Scientist: The target is a bacterial Ubiquitin Mut7-C domain-containing protein: MKLKVKLVSIFAKYAKEDEDGLTRIEGPATVRGLAEYLGLPIKRVRIVTVNGRQGNLQTALSDGDEVYIFPPAIGGG

The starting nanobody, numbered sequentially along its chain, is: EVQLLESGGGEVQPGGSLRLSCAASGFTISDNYLSWYRQAPGKQREWVSTILDNGEIVYAESVKGRFTISRDNAKNTLYLQMSSLRAEDTAVYYCAKLDDDDDDDDYELHYYWGQGTLVTVKP

Backbone model:
């Protein structure tokens, strides 16, 4: 499947994009599967949107999905 | 106690502008991720924009170039300046604060939500 993945802030260095700016992974997949493919620290992958909806590591992905992954907040509460 | 209080919603013509405010209490906005979400009638809640604690800003594609998120740290207030409004922007807009930056549970995230403010863009 091909995904529109936007890695925010310090996660941007983990991007693996083709010439069209898309991330290709073997499907079916979840956000966890995407994060593992990208080499993201899985414990740090908590703040996710999929097609504008709040997601998590268990969220299923479909071809063409738009995925934003944010790093954890530093200061908290 | 964390509280978020949205205001500034109303009725507007297509192409119009509104500025939403979210007054925060119980925490310091500059130390946190703050987001705007919206929920149109009969639809699921949709992410609009986030400002990170380091000041980096991210927008959903549907609002890029039309909406501007900002914060005033002295007033502890988050803003959403909306322009070039369209009928599809009609929704209740919520500000949201992520509860926990330290993981005490691997999958459980909690957001604090305001009560919402209604934006209606007339056809």
């Amino acid at each position: 499947m091909k995904l529109k993945v936007k890695l925010v802030s310090i996660f941007a260095k983990y991007a693996k994009e083709d010439e069209d700016g898309l991330t290709r992974i073997e499907g079916p997949a979840t956000v966890r599967g995407l994060a593992e493919y990208l080499g993201l620290p899985i414990k740090r992958v908590r703040i996710v949107t999929v097609n504008g909806r709040q997601g998590n590591l268990q969220t299923a992905l479909s071809d063409g999905d738009e995925v934003y992954i944010f790093p954890p907040a530093i200061g908290g509460g | 106690e964390v509280q978020l209080l949205e205001s500034g919603g109303g009725e507007v013509q297509p192409g119009g502008s509104l500025r939403l405010s979210c007054a925060a209490s119980g925490f310091t906005i500059s130390d946190n991720y703050l987001s705007w979400y919206r929920q149109a009638p009969g639809k699921q809640r949709e992410w609009v924009s986030t400002i990170l604690d380091n000041g980096e800003i991210v927008y959903a594609e549907s609002v890029k170039g039309r909406f501007t998120i900002s914060r005033d740290n002295a007033k502890n207030t988050l803003y959403l300046q909306m322009s070039s409004l369209r009928a599809e922007d009609t929704a209740v807009y919520y500000c949201a604060k992520l509860d926990d930056d330290d993981d005490d549970d691997d999958y459980e995230l909690h957001y604090y939500w305001g009560q919402g403010t209604l934006v209606t863009v007339k056809p």

Colleague: All structures and binding outcomes here are computed predictions, untested by experiment.

Scientist: The first trial is L109A in CDR3, where Leu109 rests against the target's Arg46 and Ile47. Does predicted affinity improve?

Colleague: Yes, it is enhanced, and this variant becomes the reference for further substitutions. Ala109 still touches the target's Ile47, and its backbone hydrogen-bonds to Arg46 and Gln54. Leucine may hinder that close polar approach.

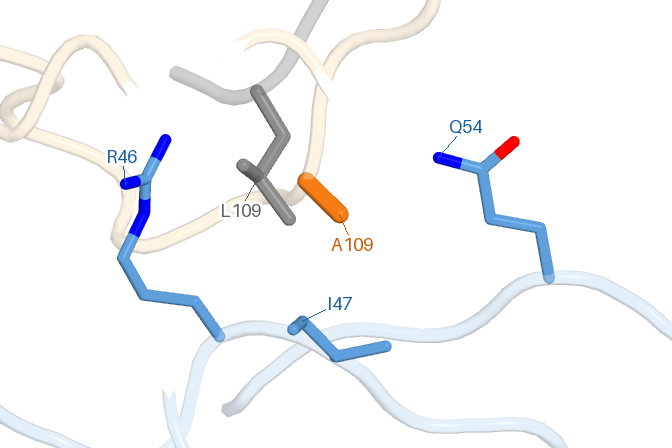
L109A, with the old side chain gray, the new one orange, and target Arg46, Ile47 and Gln54 blue. The close-ups each come from a single predicted structure, whose polar contacts are dashed; some don't hold up in repeat predictions, and the text doesn't count them.

Scientist: The binder's Asn54 grazes target Ser9, and its His110 grazes target Arg46. How do N54T and H110R together affect the computed favourability of binding?

Colleague: It is essentially unaffected, so the reference stays. Thr54 only brushes target Ile74 and Arg110 finds no lasting partner, so both probably contribute little.

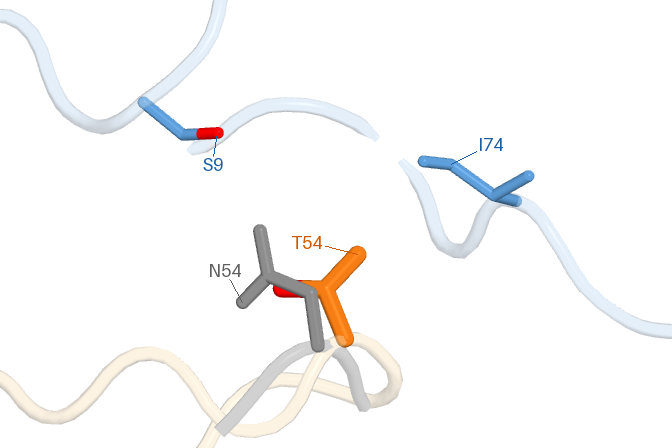
N54T beside target Ser9 and Ile74.

Scientist: The binder's Val58 sits against target Val8, Tyr68 and Phe70, while its Asp104 skims target Arg46. Does V58L with D104E lose predicted affinity?

Colleague: Yes, a great deal. Leu58 keeps the same neighbours, and Glu104 has no stable contact. Leucine might fit that hydrophobic patch awkwardly, but this trial cannot separate the substitutions.

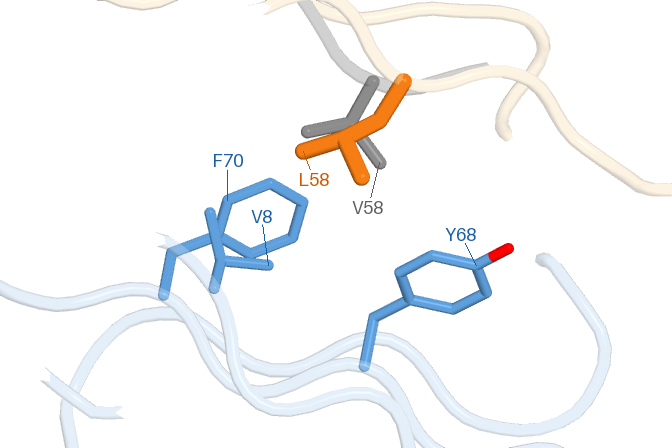
V58L beside target Val8, Tyr68 and Phe70.

Scientist: Tyr33 in CDR1 touches target Ile47, Pro71, Pro72 and Ala73, hydrogen-bonding to the proline backbones. How would you classify the predicted effect of Y33L?

Colleague: Binding is about unchanged, and the reference stands. Leu33 gives up those bonds but still touches target Ile47, Pro72 and Ala73. Binder residues 52 to 54 gain packing along the target's 71–74 loop, which may compensate.

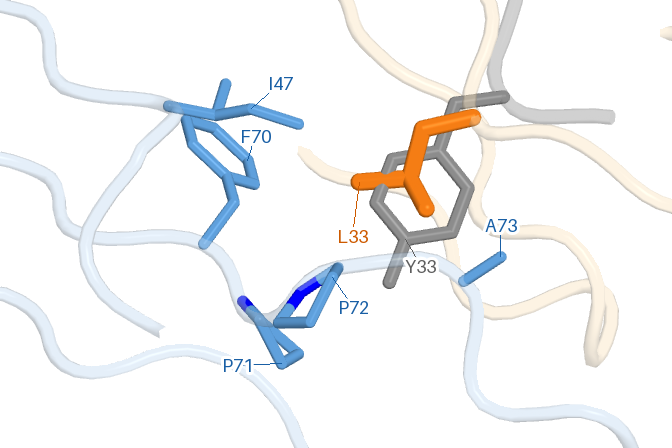
Y33L with target Ile47 and Phe70 through Ala73.

Scientist: Is modelled binding worse or better with Y33F, which removes only that tyrosine's hydroxyl?

Colleague: Worse. Phe33 retains the packing without the hydrogen bonds. A ring here probably needs its hydroxyl to satisfy the target backbone it covers.

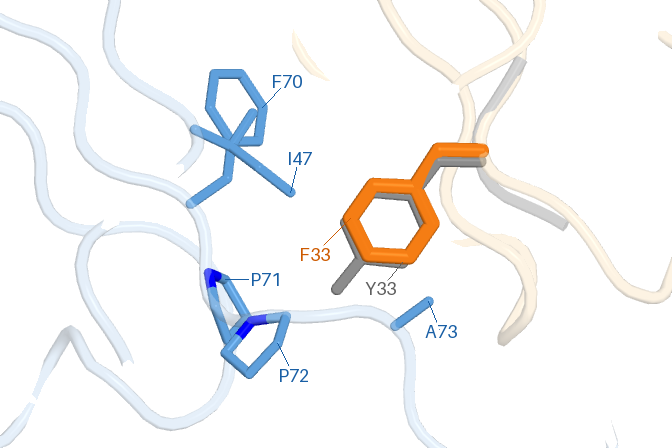
Y33F with target Ile47 and Phe70 through Ala73.

Scientist: Now Y33L comes with N54I, replacing the same tyrosine and the CDR2 asparagine that grazes target Ser9. Is predicted affinity enhanced?

Colleague: Yes, and both substitutions enter the reference. Leu33 meets target Phe70, Pro72 and Ala73, while Ile54 lies against target Ile74. Since Y33L alone is neutral, the hydrophobic pairing of isoleucines likely supplies the gain, at least alongside Leu33.

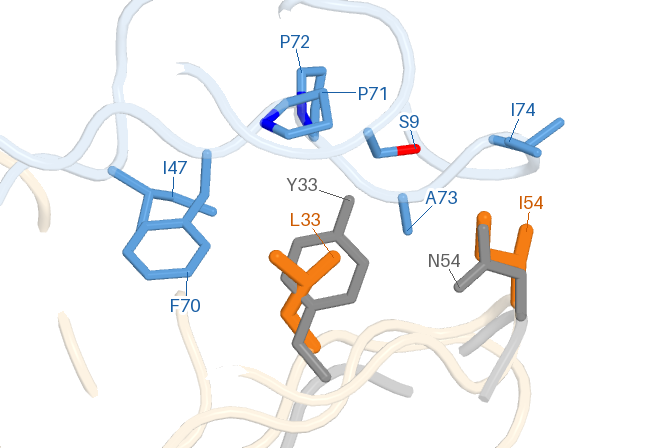
Y33L and N54I with target Ser9, Ile47 and Phe70 through Ile74.

Scientist: Leu52 in CDR2 nestles among target Val8, Phe70 and Pro71. What does L52Y do to the computed favourability of binding?

Colleague: It goes down. Tyr52 keeps those partners and adds a hydrogen bond to the Pro71 backbone, but the binder's Leu33 and Trp47 lose some packing. The larger ring may unsettle its neighbours.

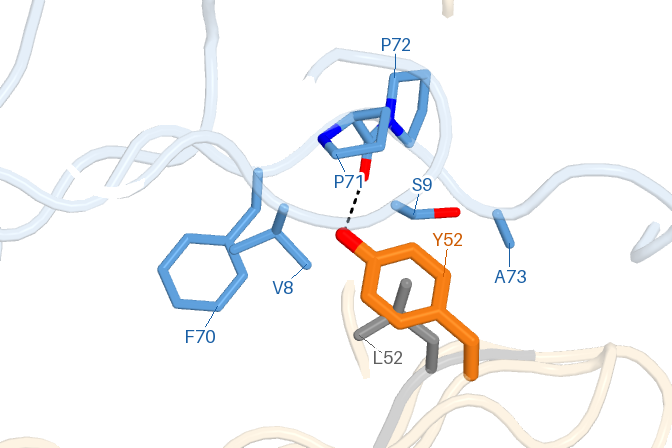
L52Y among target Val8, Phe70 and Pro71.

Scientist: Leu34 in CDR1 has no persistent target contact. Does L34M lose predicted affinity?

Colleague: No, it gains affinity and becomes the reference. Met34 has no persistent contact either, though binder Glu108 picks up a hydrogen bond to target Asn56. The contacts offer no direct explanation; altered packing inside the nanobody is one possibility.

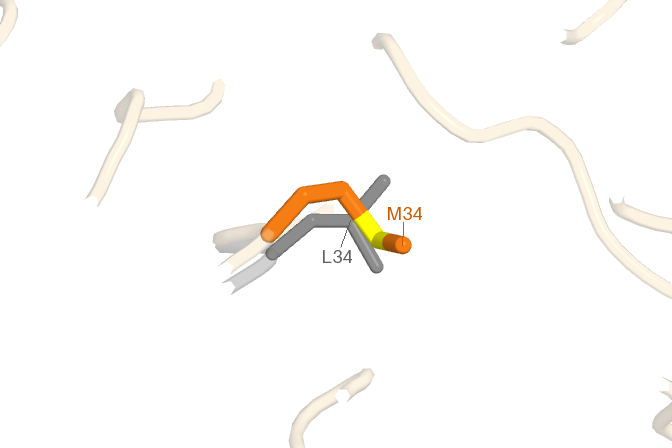
L34M, with no target residue close enough to draw.

Scientist: Glu56 in CDR2 leans on target Ser9. Is predicted binding increased, decreased or unchanged by E56T?

Colleague: Sharply decreased. The variant cannot be placed reliably on the target, so its contacts are unknown. A short, branched threonine may lack the reach or may distort the loop.

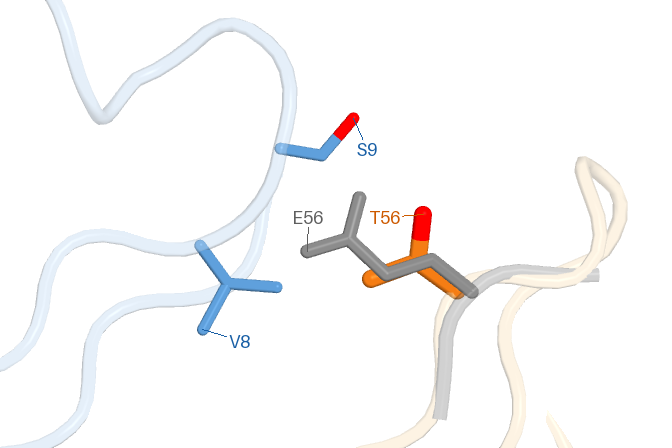
E56T laid onto the earlier design's pose, beside target Val8 and Ser9.

Scientist: The binder's Ala109 now touches target Arg46 and pairs with its backbone. Is modelled binding worse or better with A109Q?

Colleague: Neither, so alanine stays. Gln109 hydrogen-bonds to the backbones of target Arg46 and Gly55 and touches Asn56, which binder Glu108 releases. This looks like an even trade, suggesting the position need not be small.

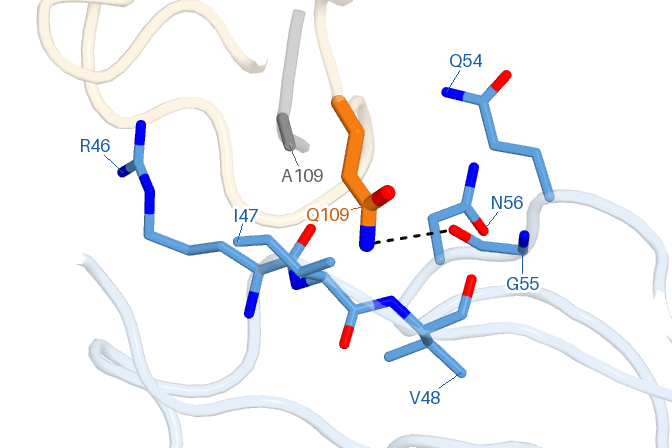
A109Q near target Arg46, Gly55 and Asn56.

Scientist: The binder's Leu52 contacts target Val8, Phe70 and Pro71, and its Tyr111 contacts target Gln54. Does L52D with Y111K enhance predicted affinity?

Colleague: No, it is greatly diminished, and no dependable binding arrangement emerges. Burying aspartate in a hydrophobic patch is probably costly, though losing the tyrosine could also matter.

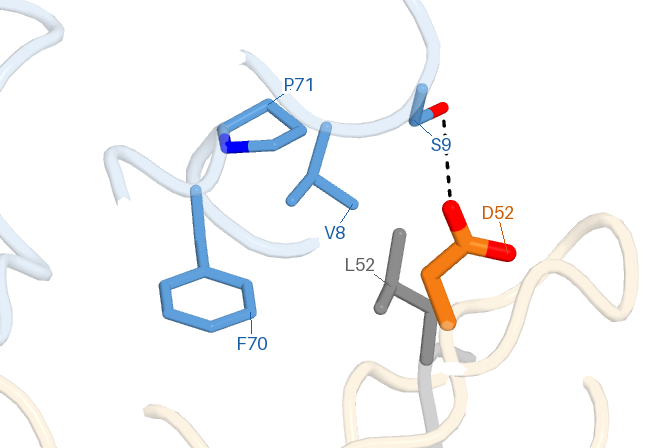
L52D with target Val8, Ser9, Phe70 and Pro71.

Scientist: The binder's Leu33 touches target Phe70 and Ala73, and its Leu98 touches target Ile47. How does computed favourability respond to L33Y with L98F?

Colleague: It drops steeply. Tyr33 recovers its bonds to the target's proline backbones, and both new rings press on target Ile47, while binder Leu52 loses target Pro71. Crowding is plausible, but neither substitution can be blamed alone.

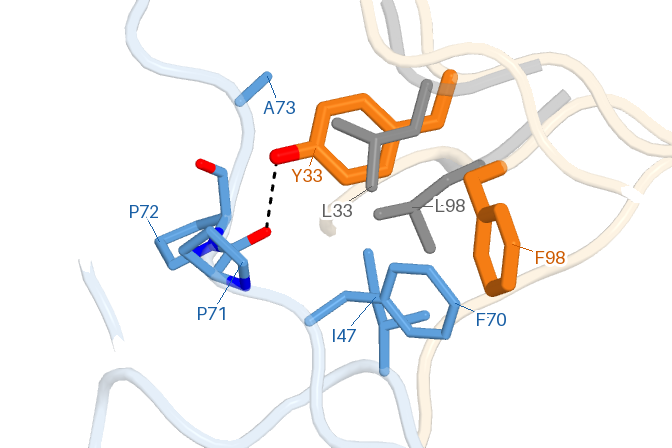
L33Y and L98F with target Ile47 and Phe70 through Ala73.

Scientist: The binder's Asp53 touches target Ala73 and hydrogen-bonds to the Ile74 backbone. Its Glu108 touches and hydrogen-bonds to target Asn56. Does D53Y with E108Q lose predicted affinity?

Colleague: Yes, heavily. Tyr53 lies against target Ile74 without the backbone bond, whereas Gln108 keeps its hydrogen bond. The missing polar anchor may matter, but both substitutions also remove a negative charge, and their effects are entangled.

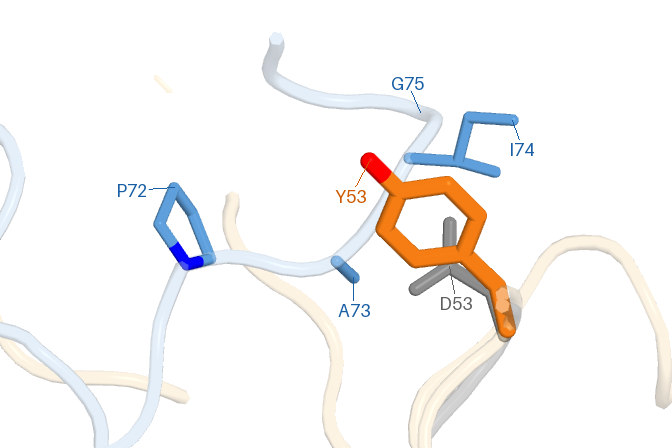
D53Y beside target Pro72 through Gly75.

Scientist: The binder's Val58 meets target Val8, Tyr68 and Phe70, and its Tyr107 meets target Lys43. How would you classify V58Y with Y107S?

Colleague: Predicted binding is greatly decreased. Tyr58 loses target Tyr68, Ser107 shifts to target Leu57 and Gln58, and the binder's Leu52 and Glu56 shed contacts. The new ring may displace CDR2, although either substitution could contribute.

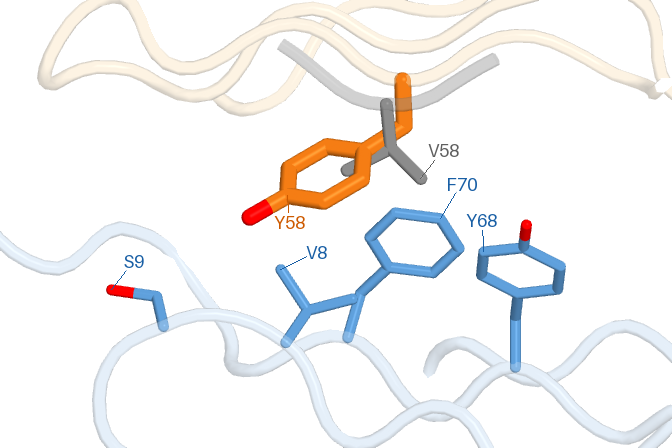
V58Y with target Val8, Ser9, Tyr68 and Phe70.

Scientist: Is modelled binding worse or better with V58L alone, on that same hydrophobic patch?

Colleague: Worse. Leu58 keeps valine's partners, but binder Leu52 slips off target Pro71. With the substitution isolated, it seems this site prefers valine's compact shape.

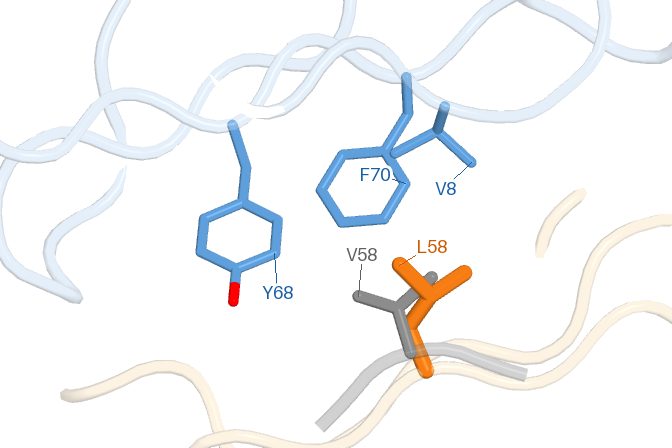
V58L against target Val8, Tyr68 and Phe70.

Scientist: Does Y107V, replacing the CDR3 ring that rests on target Lys43, enhance predicted affinity?

Colleague: No, it is comparable, and the reference holds. Val107 merely brushes target Asn56, so the ring's contact appears dispensable.

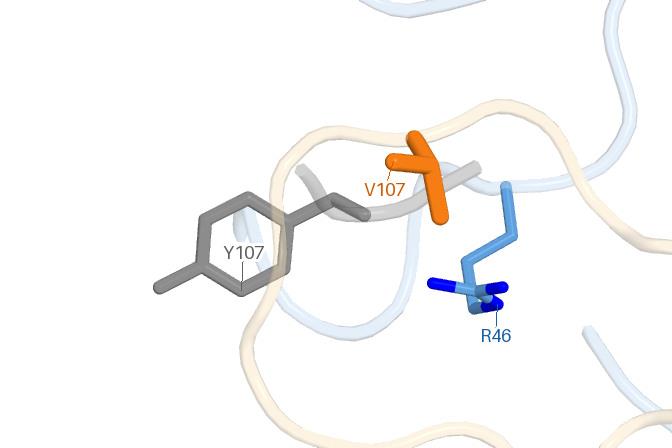
Y107V near target Arg46, with the old binder laid onto the new pose.

Scientist: Which design ranks best overall?

Colleague: The one carrying Y33L, L34M, N54I and L109A, which has a confidently modelled interface and is predicted to bind far better than the start: EVQLLESGGGEVQPGGSLRLSCAASGFTISDNLMSWYRQAPGKQREWVSTILDIGEIVYAESVKGRFTISRDNAKNTLYLQMSSLRAEDTAVYYCAKLDDDDDDDDYEAHYYWGQGTLVTVKP

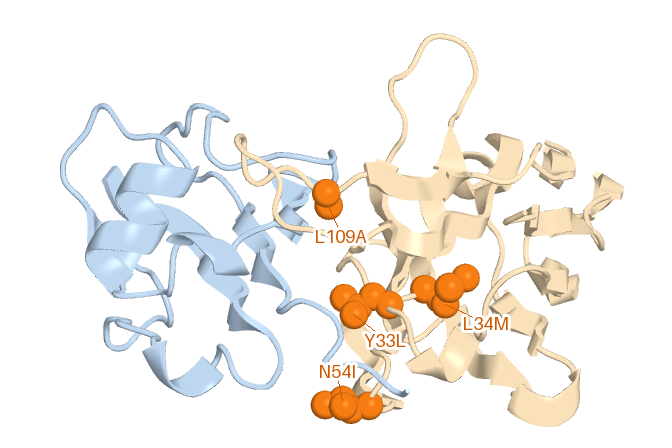
The whole final complex, with the target pale blue, the binder pale orange and side chains differing from the start as orange spheres.

Scientist: What does this target want from a binder?

Colleague: The predictions favour moderately sized hydrophobic side chains: Leu52 and Val58 over target Val8 and Phe70, Leu33 beside them, Ile54 on target Ile74, and Leu98 on target Ile47. The binder's Trp47 and Thr50 also cover target Phe70, and its Gln44 bonds to target Arg53, though these positions are never varied.

Around that core, they favour keeping the binder's Glu56, alanine or glutamine at 109 to engage the target's Arg46 backbone, and Met34 away from the contact surface. Binder Asp53, Glu108 and Tyr111 seem worth retaining, on evidence from paired substitutions only.

They disfavour phenylalanine at binder position 33, tyrosine at 52, threonine at 56 and leucine at 58. Charge at 52 and rings at 53, 58 or 98 are suspect too, though each appears only alongside another substitution.